Substitutions in a minibinder against the bgl antiterminator PRD domain

The target is the PRD domain of the cryptic beta-glucoside bgl operon antiterminator from Escherichia coli.

Target sequence: HIPLEVMATCDRIISLAQERLGKLQDSIYISLTDHCQFAIKRFQQNVLLPNPLLWDIQRLYPKEFQLGEEALTIIDKRLGVQLPKDEVGFIAMHLVSAQMSGNME

Starting binder: SIKKINEFVLLLVKDIENFRAALKEIVDNIGGESEERKREVYDLIMKLLKSFKATVVQAMKDNKGKLSKKLIARMDKLIDLLDALYDELAAA

Every structure and outcome here is predicted, and none comes from a measurement.

1. N29R changes a helix 1 residue that rests against target M100. Modeling suggests that affinity stays about level with the reference, meaning the best design so far, here the starting binder. The arginine hydrogen-bonds to target Q25 and the backbone of S97 and Q99, but ordering and desolvating it may cancel the benefit. It is not kept.

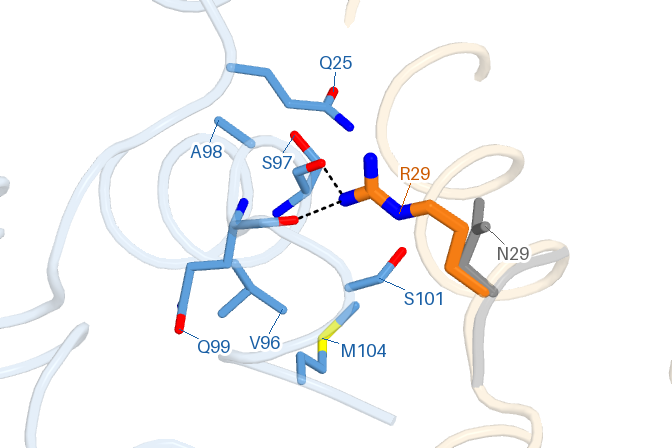
N29R with target Q25, S97, Q99 and their neighbors, the old side chain in gray, the new one in orange and target residues in blue. Each close-up shows one of several predicted models, with close polar atoms joined by dashes; the discussion ignores those that don't recur across predictions.

2. E40Q neutralizes a helix 2 glutamate that forms a salt bridge with target R59 and touches L60. Compared with the reference, the variant shows a slight loss of predicted affinity. Glutamine still touches L60, so the missing salt bridge is the likely cost.

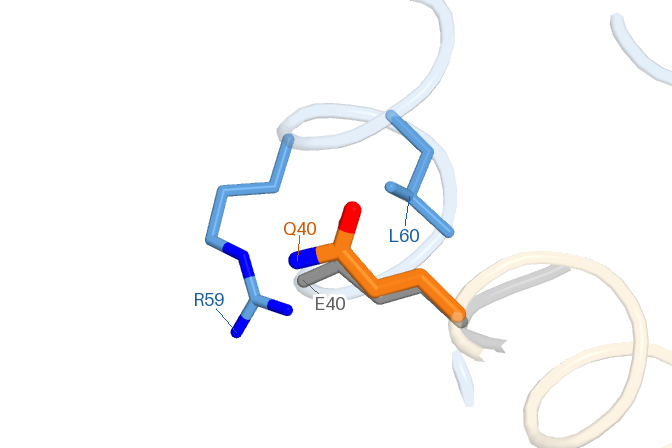
E40Q beside target R59 and L60.

3. A22V enlarges a helix 1 alanine whose backbone hydrogen-bonds to target S97. In computed standing, it roughly matches the reference and is not retained. Valine packs against target M93, H94 and S97, so there seems to be room here, but little reward for filling it.

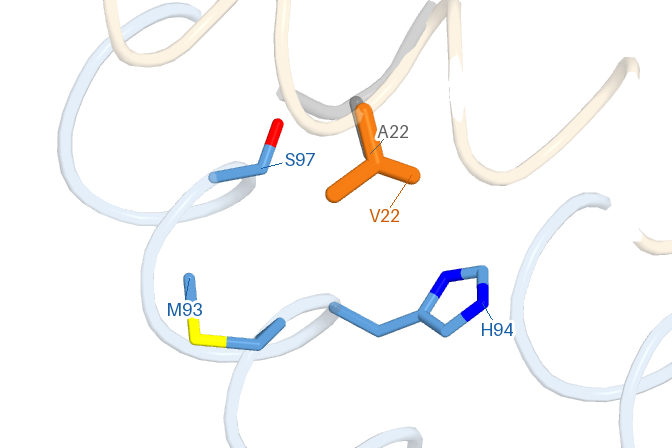
A22V with target M93, H94 and S97.

4. L44M replaces a helix 2 leucine nestled among target L53, I57, L60 and M93. The model indicates a large loss of affinity. Methionine keeps most of these partners but trades L53 for D56. This hydrophobic patch probably suits the shape of leucine better than a longer, more flexible chain.

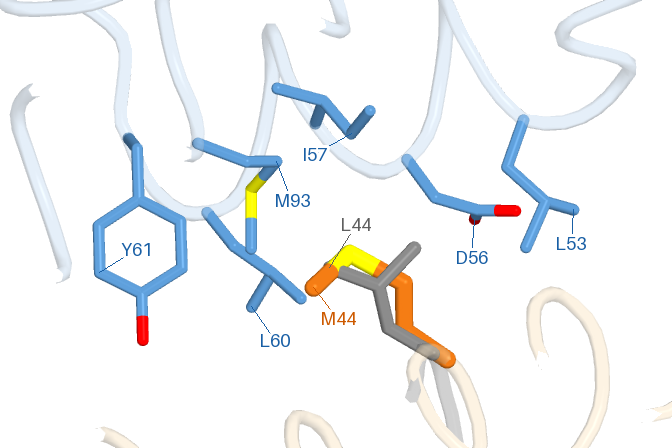
L44M among target L53, D56, I57, L60, Y61 and M93.

5. F8N/L12V alters helix 1, where F8 touches target V47 and L12 touches target L49. Relative to the reference, the variant gains predicted affinity, and it becomes the new reference. N8 meets target Q45 and V47, V12 only grazes R42, V47 and L49, and binder L11 now reaches R42. A smaller, polar residue may suit the site beside Q45, though this variant cannot separate the two substitutions.

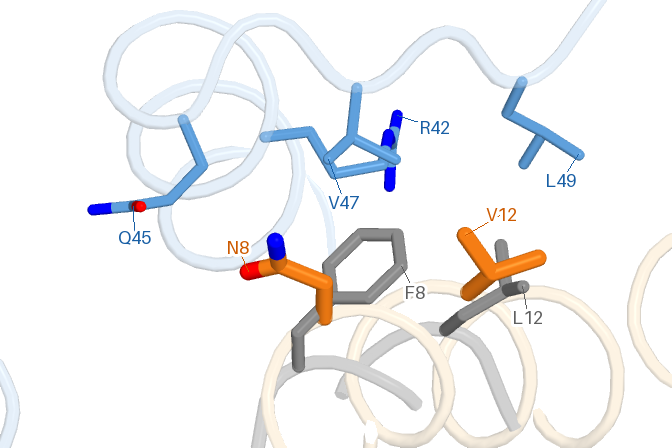
F8N/L12V with target R42, Q45, V47 and L49.

6. N8W puts a large ring in place of the asparagine lying against target Q45 and V47. It is predicted to underperform the reference. Tryptophan touches only V47, and binder L11 loses target R42, suggesting that aromatic bulk fits this partly polar site poorly.

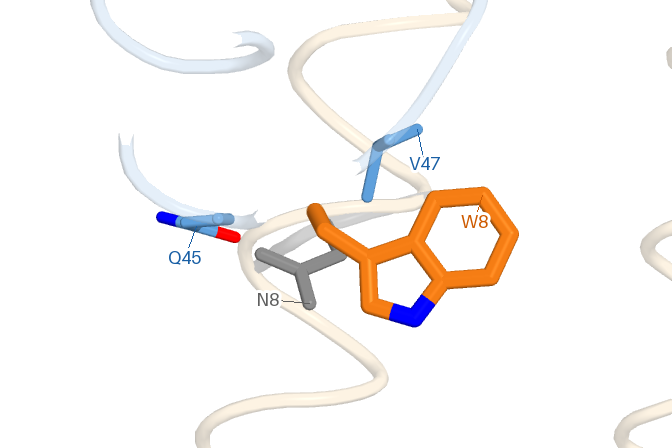
N8W beside target Q45 and V47.

7. L44I/K47Y changes both the leucine set among target L53, I57, L60 and M93 and the lysine one turn along helix 2, which leans on L53. Modeling points to a large drop in affinity. The binder cannot be placed reliably, so there are no new contacts to interpret. The earlier sensitivity of position 44 makes isoleucine a suspect, but either substitution could be responsible.

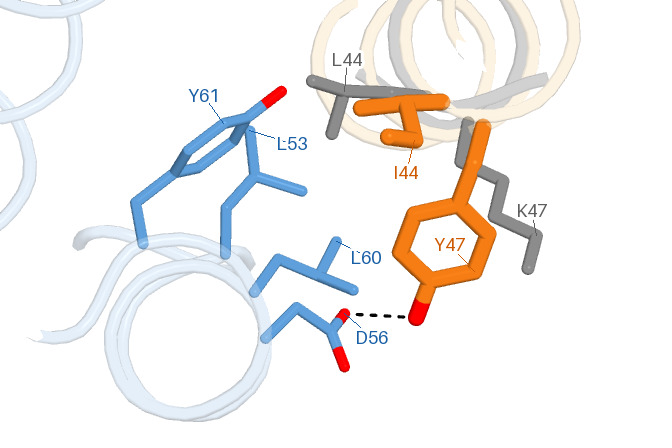
L44I/K47Y with target L53, D56, L60 and Y61, the previous binder superposed on the new pose.

8. I26Y replaces a helix 1 isoleucine that covers target V96, S97 and M100. Against the reference, predicted affinity falls sharply. Tyrosine keeps V96 and S97 and hydrogen-bonds to target Y61, but both it and binder N29 lose M100, and the bond from binder A22 to S97 disappears. The ring probably disturbs the local fit by more than its hydrogen bond repays.

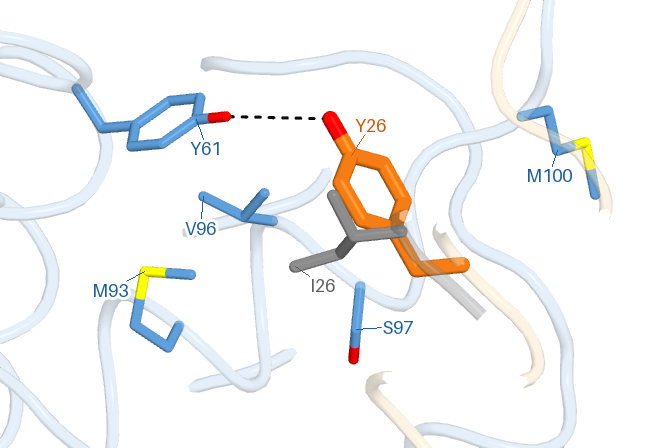
I26Y with target Y61, M93, V96, S97 and M100.

9. V12M lengthens the valine that brushes target R42, V47 and L49. Its computed standing is slightly below the reference. Methionine makes only glancing contact with R42 and L49, so it may add flexibility without useful packing. Binder D15 also comes near the like charge of target E87.

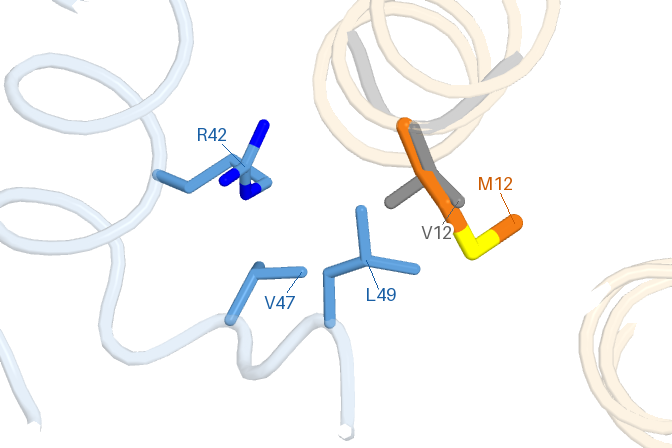
V12M near target R42, V47 and L49.

10. N29Q extends the amide side chain lying on target M100. The calculation suggests essentially unchanged affinity, and asparagine stays. Glutamine keeps M100, touches target S101 and hydrogen-bonds to its backbone. As with arginine, extra polar contacts here seem to earn little, perhaps because water competes for them.

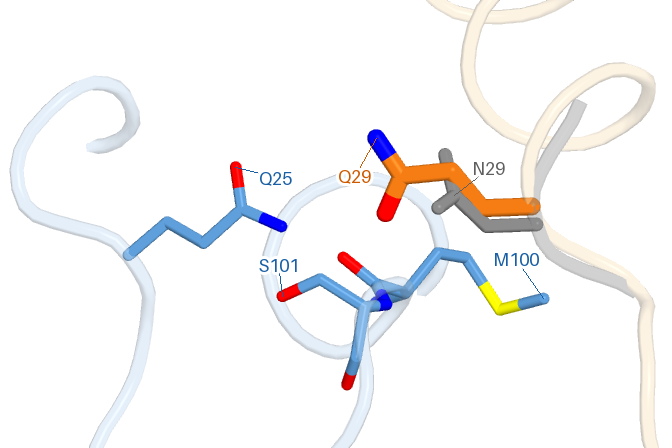
N29Q with target Q25, M100 and S101.

11. K47G removes the helix 2 side chain that leans on target L53. Compared with the reference, the variant shows a slight gain in predicted affinity and is carried forward. Glycine hardly reaches L53, while binder L44 adds target D56 and Y61, and binder V41 loses Y61. Glycine usually costs helix stability, but here it may let L44 settle more fully against the target.

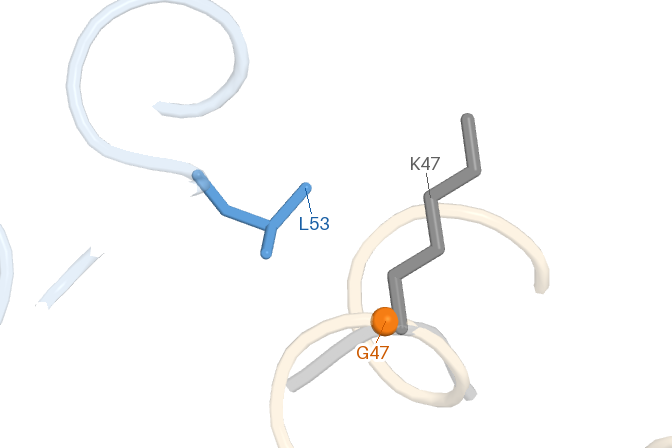
K47G beside target L53.

12. L11F/F19W enlarges two helix 1 residues: L11, which touches target K41 and R42, and F19, which lies on target F90, M93 and H94. The pair is predicted to fall far short of the reference. F11 meets target F38 and K41, and W19 keeps the partners of F19, while packing is lost between binder D15 and target H35 and between binder L44 and target Y61. The added bulk may shift the binder, but neither substitution can be blamed alone.

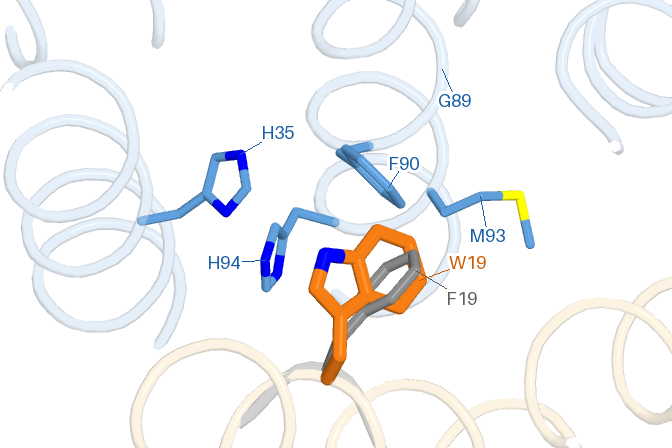
F19W with target H35, G89, F90, M93 and H94.

13. F19T swaps that same ring on target F90, M93 and H94 for a small hydroxyl-bearing side chain. Modeling suggests a slight gain in affinity, making this the reference. Threonine gives up the aromatic packing and hydrogen-bonds to H94. Binder D15 now packs against target R42, though it also nears E87, and binder N18 bonds to the backbone of target S31. The smaller residue plausibly lets this stretch of helix 1 engage its polar neighbors.

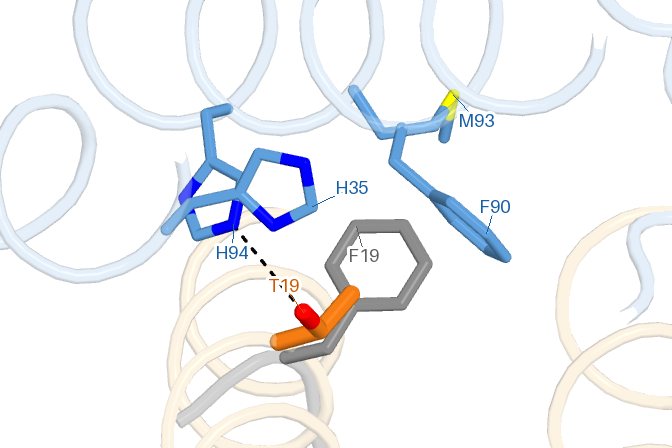
F19T with target H35, F90, M93 and H94.

14. N8F restores the starting phenylalanine where asparagine touches target Q45 and V47. Relative to the reference, the binder loses predicted affinity. Phenylalanine touches the same residues, so those contacts do not explain the difference. With N8W, however, this supports a preference for a small polar residue and suggests that F8N contributed in variant 5.

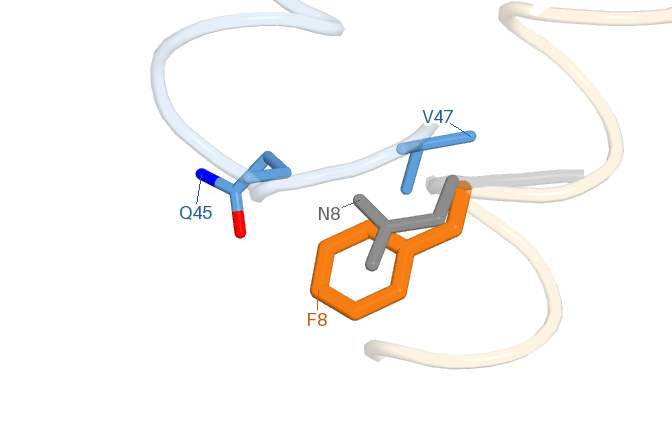
N8F beside target Q45 and V47.

15. I16V trims a helix 1 isoleucine that rests on target L49. In the predictions it about equals the reference and is not adopted. Valine still reaches L49, so the extra methyl group appears dispensable.

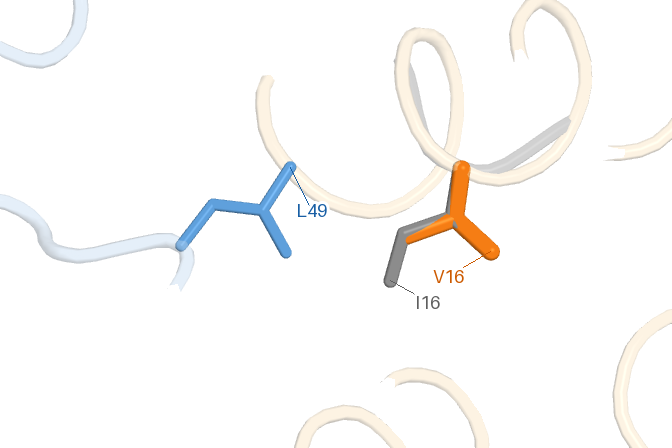
I16V beside target L49.

The best design overall is variant 13, which carries F8N/L12V/F19T/K47G and is predicted to be far better than the starting binder.

Final sequence: SIKKINENVLLVVKDIENTRAALKEIVDNIGGESEERKREVYDLIMGLLKSFKATVVQAMKDNKGKLSKKLIARMDKLIDLLDALYDELAAA

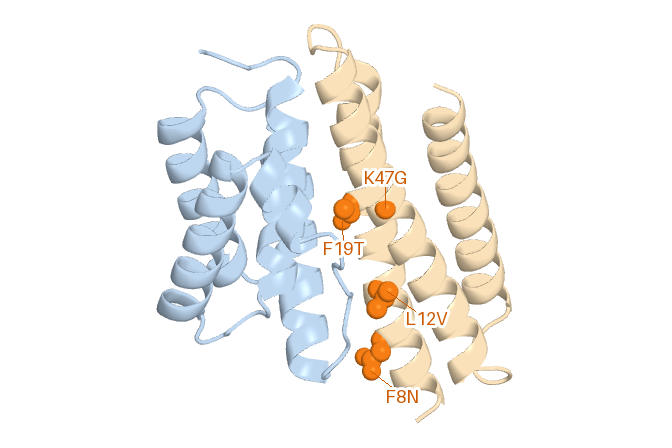
The whole final complex, with the target in pale blue, the binder in pale orange and the side chains that differ from the start as orange spheres.

The predictions favor aliphatic side chains of the existing shape at two binder positions: L44, in the patch formed by target L53, I57, L60, Y61 and M93, and I26, against target V96 and S97. Methionine at 44 or tyrosine at 26 carries a large computed penalty. Glutamate at binder position 40 is modestly preferred to glutamine, probably for its salt bridge to target R59. Binder D15 pairs with target H35 and R42, and binder L48 and F52 cover target L53, L49 and F90, although no variant tests these positions.

Elsewhere the models favor small binder residues: asparagine at 8 and, by slight margins, threonine at 19, glycine at 47 and valine over methionine at 12. Positions 16, 22 and 29 tolerate the substitutions tried, and added contacts at 22 and 29 bring no clear predicted gain. The main thing to avoid is added aromatic bulk, since every variant that introduces or enlarges a ring, alone or in a pair, is predicted to bind less well.